# Designing a minibinder for a bacterial DUF3168 protein

The target is a bacterial DUF3168 domain-containing protein.

Target sequence: MTAPGDLQQALFLRLKSDASLSALLGGAGLLERATDNVAFPYVTSGQTSAFDWDTGAENNDDQLITLHVWSKAHGEAETRAIMDAIKARLAGAVLVIGPRGQTRLSLEFSEARYDEELLVHHGLLRFRALTQENA

Starting minibinder: SDKLLVIKFKSKKDGKEKILKIFSSGRDENGDPKFYDVIVKEDDKPTVIEEFKSKEEAKKYFEEVAEEDGVTPEEYKN

Computed backbone of the complex, before any changes:
């Protein structure tokens, strides 16, 4: 069984181990939740809910997780470089989460935009995670 | 993504500048939004974003946060 928090933790551990992404973020920019005192650029996750209506009695195994990239660099180049590194590390990846579970990630949606209210470039990446719990 | 609602205000609770924003993202096969997100930004703090699968839940959360900071519906309904 894969809880949403376990997926998020595994995903961030995989991102932390990537040298290209670490170089782009300057070492401290991967945040599972927003916290004080973070410097740009940084990546946070959106909330993942394993339980929504269609998935009622379903077991579980079909989740969405969203990552948000935040950058104040001029232009979209920094945001897109970070998004590309995330895609390269996660799209098509198979993660082992908990005993005997394997989760396959696929990219469902991504978009980069300048947010005129926040004065920041915002990249959004949404991944679908399908988990098979039997080995 | 589509911007649906944004307010920028000074919180009556703590005097801090805040931005509250709803937007939608993703489209299904019919062209309808798949997700609605609420952004809460406070001064120097990192942007907080919560995701919802319905516009109604996102608006409810937006309104709860606004009310906690002393903002009334008249202040954001134009």
């Amino acid at each position: 069984m894969t809880a949403p928090g376990d997926l998020q933790q595994a995903l961030f551990l995989r991102l932390k181990s990537d040298a290209s992404l670490s170089a782009l973020l300057g070492g401290a920019g991967l945040l599972e939740r927003a916290t004080d005192n973070v410097a740009f650029p940084y990546v946070t996750s959106g909330q993942t809910s394993a339980f929504d209506w269609d998935t009622g009695a379903e077991n579980n195994d079909d989740q969405l997780i969203t990552l948000h990239v935040w950058s104040k660099a001029h232009g979209e180049a920094e945001t897109r470089a970070i998004m590309d590194a995330i895609k390269a590390r996660l799209a098509g990846a198979v993660l082992v989460i908990g005993p005997r579970g394997q989760t396959r990630l696929s990219l469902e949606f991504s978009e980069a935009r300048y947010d005129e209210e926040l004065l920041v470039h915002h990249g959004l990446l949404r991944f679908r995670a399908l988990t098979q719990e039997n080995a | 993504s589509d911007k649906l609602l944004v307010i920028k205000f000074k919180s009556k609770k703590d005097g801090k500048e805040k931005i509250l924003k709803i937007f939608s993202s993703g489209r299904d096969e019919n062209g309808d939004p798949k997700f609605y997100d609420v952004i809460v930004k406070e001064d120097d703090k990192p942007t907080v974003i919560e995701e919802f699968k319905s516009k109604e839940e996102a608006k409810k959360y937006f309104e709860e946060v606004a009310e906690e900071d002393g903002v009334t519906p008249e202040e954001y309904k134009n």

Every structure and every change in binding described here is a computer prediction, with no measurement behind it.

## Strand 2 and the far end of strand 4

The first mutant, E50R, leaves the modelled interaction about as strong as in the starting design, our baseline. Position 50 sits on the binder's fourth strand, and neither glutamate nor arginine keeps up a contact with the target there. That probably explains why a full charge reversal matters so little.

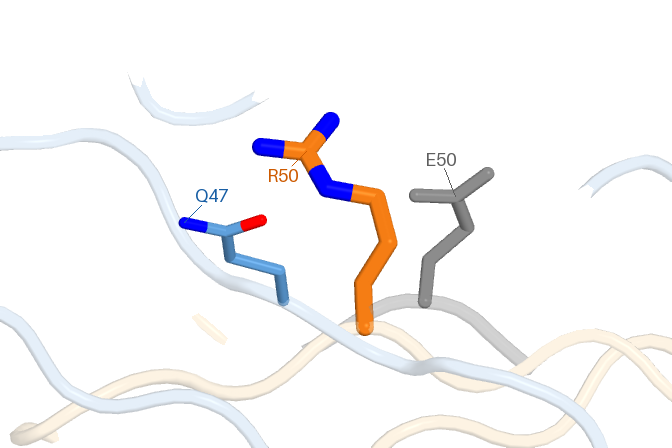
E50R near target Q47, with the old side chain in gray, the new one in orange and target residues in blue. Only one of the repeated predictions is pictured each time, with dashes for its possible hydrogen bonds; the discussion ignores those that don't recur across predictions.

With F23W, on strand 2, the binder is predicted to bind more weakly. Its phenylalanine rests against target L124, whereas the larger tryptophan lies against target H122. Binder I39 also loses its hold on target L118. The extra bulk seems to disturb the nonpolar fit both here and on the neighbouring strand.

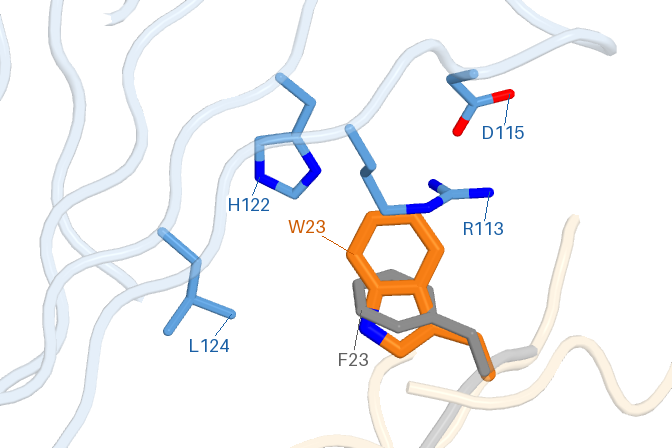
F23W with target R113, D115, H122 and L124.

K53Q makes no real difference to predicted binding. The lysine, in the loop after strand 4, forms a salt bridge with target D52, while the neutral glutamine only grazes target F51, D52 and W53. The charge pair looks dispensable, as exposed ones often are when water competes for both partners.

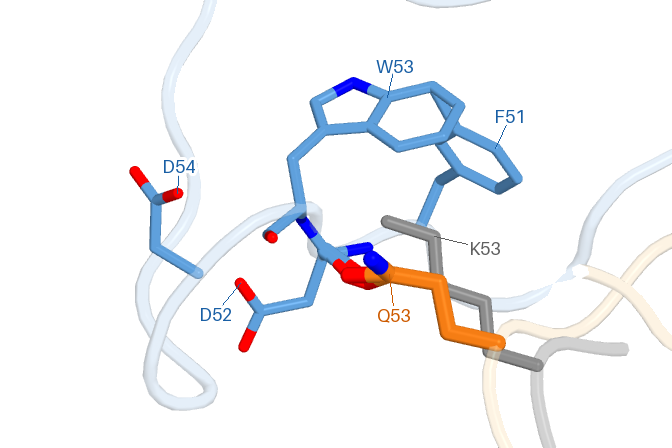
K53Q beside target F51, D52, W53 and D54.

The modelled interaction gets weaker with F23L. Leucine gives up the contact with target L124 and merely brushes target R113, and binder I39 again comes away from target L118. With both a larger and a smaller hydrophobic residue faring worse, this spot appears to need phenylalanine's particular size and flat shape.

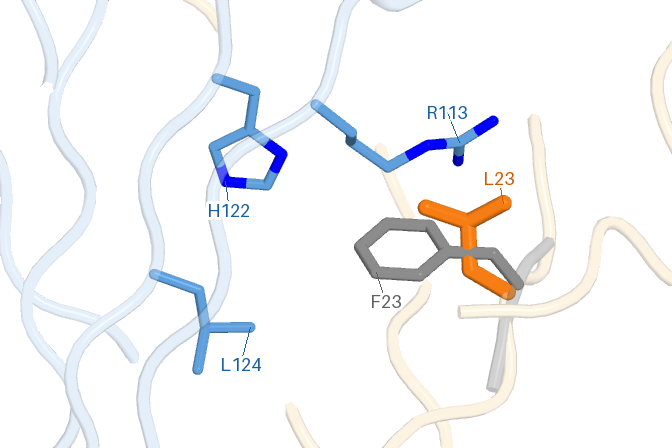
F23L among target R113, H122 and L124.

K53L is predicted to bind about as tightly as the baseline. The bridge to target D52 disappears, and leucine finds no lasting partner. Nearby, binder F52 picks up target S49 and L64, while binder K34 and F35 let go of target E108 and R126, respectively. These changes may offset one another, but position 53 again manages without its charge.

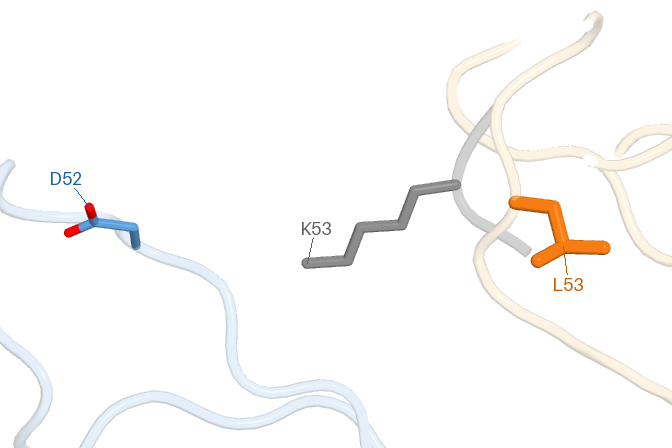
K53L next to target D52.

## Along strands 1 and 4

Swapping one positive residue for another on strand 1, K3R, leaves predicted binding essentially unchanged. Arginine preserves the lysine's salt bridge with target E117 and also lies more closely against that residue. Either side chain seems able to supply the charge, so the starting design remains the baseline.

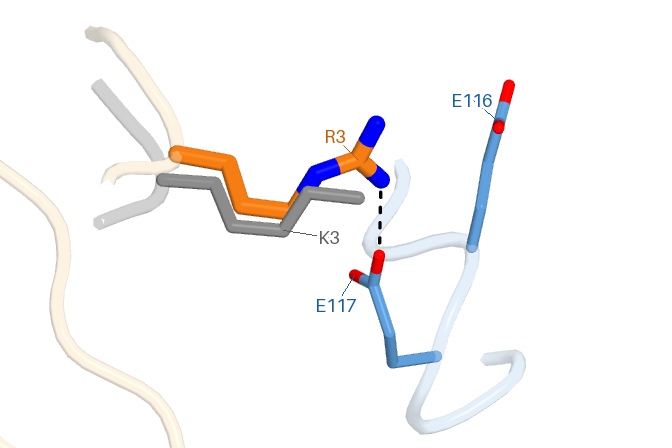
K3R with target E116 and E117.

P46W weakens the modelled interaction. The proline on strand 4 nestles against a target loop, at A34, T35, D36 and V38. Tryptophan instead meets target F40, W70, K72, L118 and V120, and its backbone hydrogen-bonds to target Y42.

That sounds like a generous patch, but the whole binder settles differently. Its S1 loses the hydrogen bonds to target E111, and its K3 loses the bridge to target E117. Accommodating the large ring plausibly costs more across the interface than it earns locally.

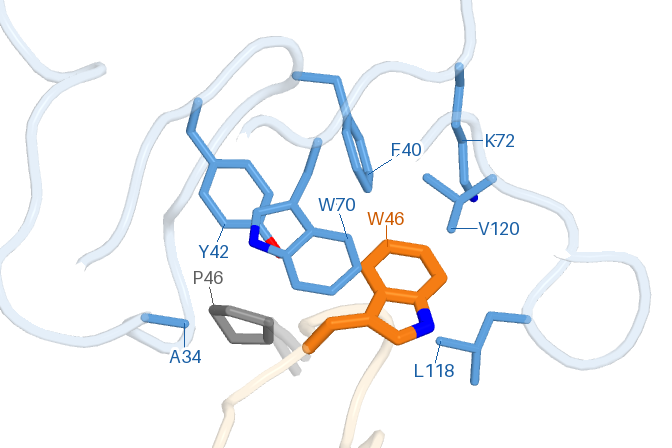
P46W with target A34, F40, Y42, W70, K72, L118 and V120.

The E51N mutant is predicted to bind more tightly. The glutamate on strand 4 touches and hydrogen-bonds to target T66 and forms a salt bridge with target R126. Asparagine keeps none of this, only skimming target Q47, W53, L64 and R126, though binder F35 gains a contact with target F109.

The contacts alone do not readily explain the gain. One possibility is that stripping water from the glutamate's charge costs more than its bonds repay, which a shorter, neutral side chain would avoid. E51N becomes the baseline.

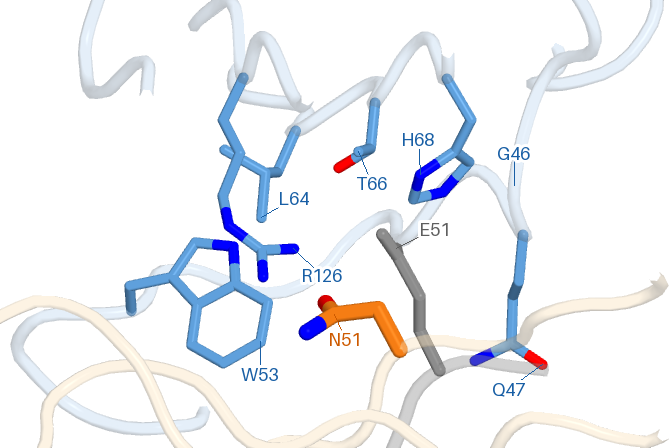
E51N with target Q47, W53, L64, T66 and R126.

D44K has little effect on the modelled interaction. In the loop leading into strand 4, aspartate and lysine both make only glancing contact with target N37. Neither charge appears to have much to work with, and the swap is not kept.

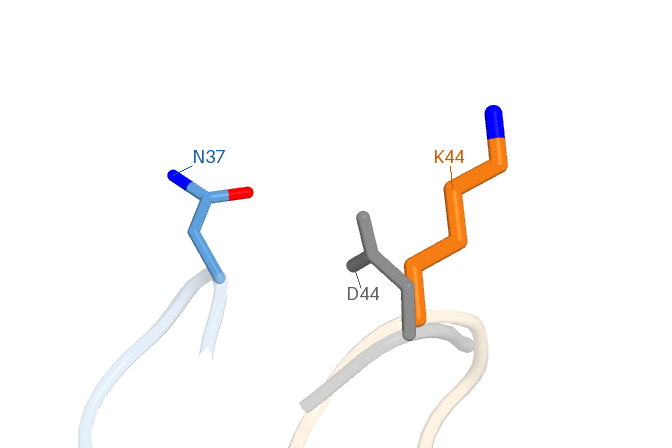
D44K beside target N37.

## The N-terminus and strands 1 and 3

Predicted binding gets weaker with S1T. The binder's first residue hydrogen-bonds to target E111 through its backbone, and to both E111 and R113 through its serine hydroxyl. Threonine retains the backbone bond but loses the side-chain bonds, simply leaning on R113. Its added methyl group may keep the hydroxyl from lining up with those partners.

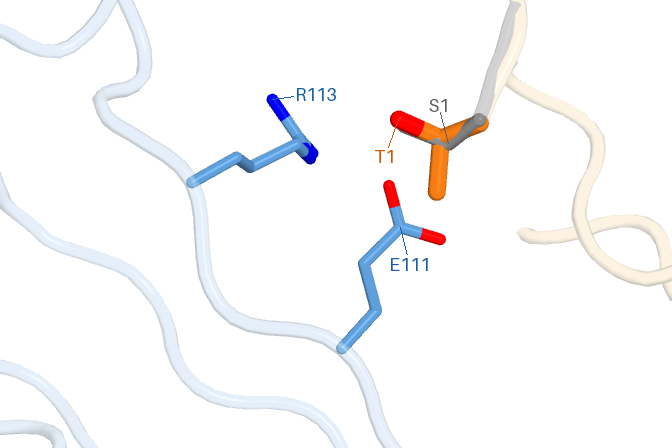
S1T with target E111 and R113.

F35M, on strand 3, also gives a weaker modelled interaction. The phenylalanine ring sits against target L64, F109 and R126. Methionine keeps R126 and reaches target F51 but abandons L64 and F109, and binder S25 loses touch with F109 too. A broad, rigid ring likely covers this patch better than a thin, flexible chain can.

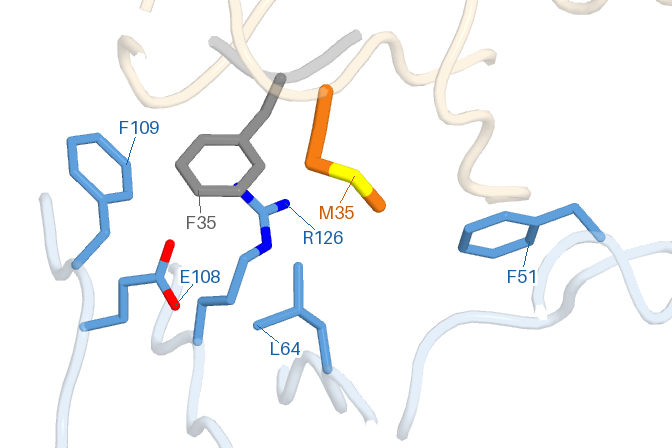
F35M among target F51, L64, E108, F109 and R126.

K8M is predicted to bind far more weakly. In the baseline, this strand 1 lysine lies against target E117. The mutant cannot be placed on the target with confidence, so there are no new contacts to interpret. Removing a positive charge near that glutamate may contribute, but one modest contact hardly accounts for so large a drop.

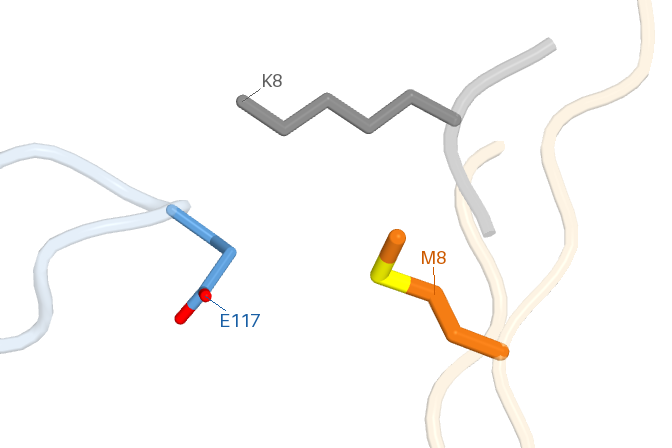
K8M overlaid on the baseline's pose, next to target E117.

After K41A, predicted binding stays roughly level. The strand 3 lysine rests on target L118, which the small alanine scarcely reaches. The binder repositions, gaining a salt bridge from its K16 to target D36 and a contact from its K21 to target L118, while its S1 parts from target E111. The gains and losses seem to balance, and the baseline keeps its lysine.

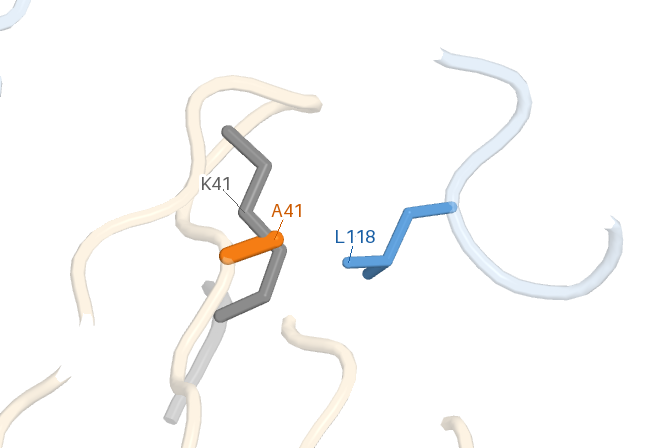
K41A beside target L118.

## Strand 4 and the loop before it

D44Y neither strengthens nor weakens the modelled interaction appreciably. Where aspartate brushes target N37, tyrosine brushes target D36 and N37 without settling against either. Acidic, basic and aromatic residues all fare alike at position 44, suggesting that it is peripheral in this pose.

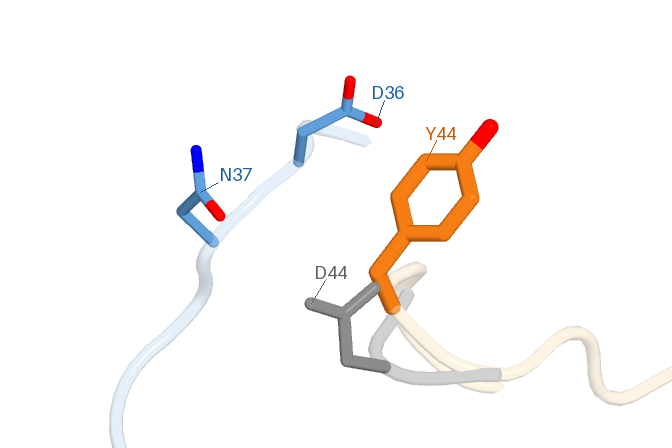
D44Y near target D36 and N37.

The modelled interaction gets stronger with I49V. Isoleucine on strand 4 contacts target H68, while valine contacts both H68 and W70. Valine is also branched and well suited to a strand, and being one carbon smaller may let it sit more snugly against these rings. Some earlier mutants bring I49 against W70 without benefit, so that contact alone is unlikely to be the explanation. The baseline is now I49V/E51N.

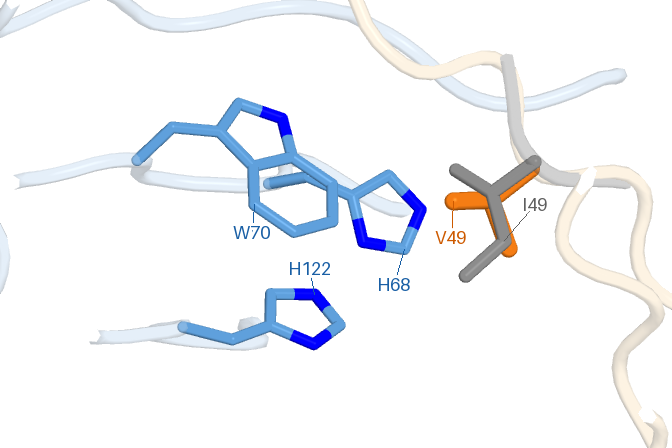
I49V with target H68, W70 and H122.

Adding T47I, on the same strand, yields a mutant predicted to bind more tightly still. The threonine touches target W70 and hydrogen-bonds through its backbone to target Y42. Isoleucine instead lies against target R33 and A34, and forms a hydrogen bond between its own backbone and that of A34.

The binder moves as well. Its I39 now reaches target W70, its K16 pairs with target D36, and its K41 bonds to the backbone of target L118. In exchange, its K8 leaves target E117 and its P46 leaves target L31 and V38. The more hydrophobic side chain may favor this arrangement along the target loop, with the benefit spread over the interface. T47I joins the baseline.

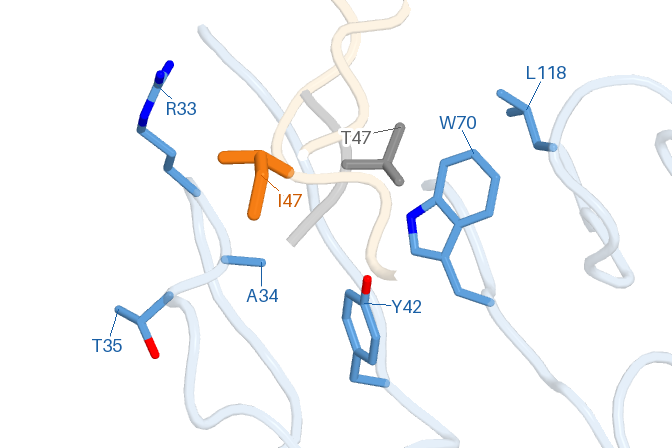
T47I with target R33, A34, T35, Y42, W70 and L118.

## Opposite target H122

F23Y makes the modelled interaction much weaker. In the current baseline, the phenylalanine sits against target H122. Tyrosine only skims target H68, H122 and L124, and binder S1 loses its side-chain hydrogen bond to target R113. The added hydroxyl may have neither room nor a partner, which fits the narrow shape preference suggested by tryptophan and leucine.

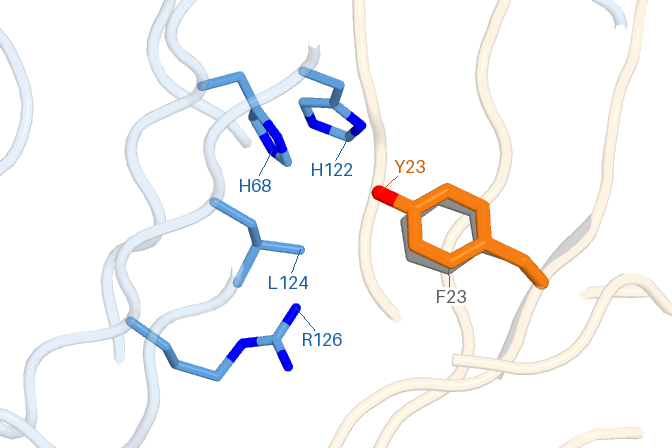
F23Y among target H68, H122, L124 and R126.

With I39K, on strand 3, the binder is predicted to bind more weakly. Isoleucine contacts target W70 and L118. Lysine keeps W70, forms a salt bridge with target D115, and touches and hydrogen-bonds to target H122, but it gives up L118. The bonds from binder K16 to target D36 and from binder K41 to the target's L118 backbone also go. The new polar contacts apparently cannot make up for those losses and for putting a charge in a largely nonpolar spot.

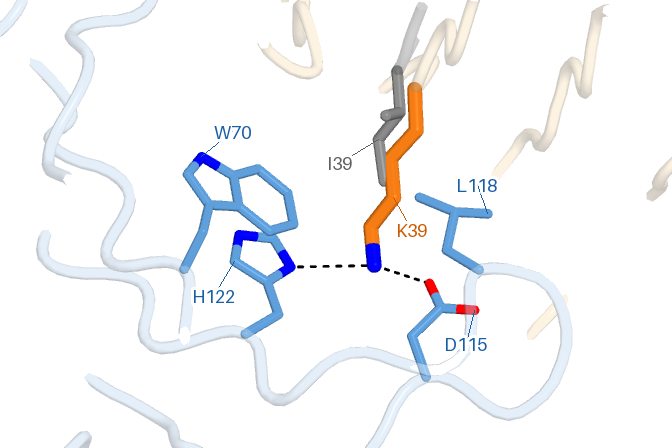
I39K with target W70, D115, L118 and H122.

## What this target wants

The best design overall is T47I/I49V/E51N, with all of its swaps on strand 4. It is predicted to bind far more tightly than the starting design, and its interface is modelled with confidence.

Final minibinder: SDKLLVIKFKSKKDGKEKILKIFSSGRDENGDPKFYDVIVKEDDKPIVVENFKSKEEAKKYFEEVAEEDGVTPEEYKN

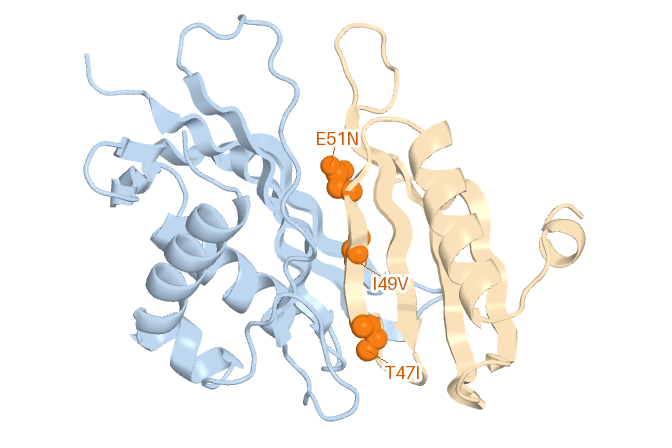
The final complex, with the target in pale blue, the binder in pale orange and the side chains that differ from the start as orange spheres.

The predictions favor a well-fitted hydrophobic centre. On the binder, that means phenylalanine at 23 against target H122, phenylalanine at 35 against target L64 and R126, and isoleucine at 39 against target W70 and L118. Along strand 4 they favor a compact proline at 46, isoleucine at 47 beside target R33 and A34, valine at 49 against target H68 and W70, and a short, neutral asparagine at 51.

Around this centre, the modelled interface uses serine at binder position 1 to hydrogen-bond with target E111 and R113, and positive residues at 3 and 21 to meet target E117 and, for 21, D115. Lysine at 8 is worth keeping, although the reason is unclear. Binder positions 41, 44, 50 and 53 tolerate the swaps tried, though all were tested before the final pose emerged, in which binder D44 pairs with target K72.

The predictions argue against changing the ring at 23, replacing the ring at 35 with methionine, adding tryptophan's bulk at 46 or placing a positive charge at 39. They also give little reason to chase salt bridges for their own sake: predicted binding improves when the one at 51 is removed and worsens when one is added at 39.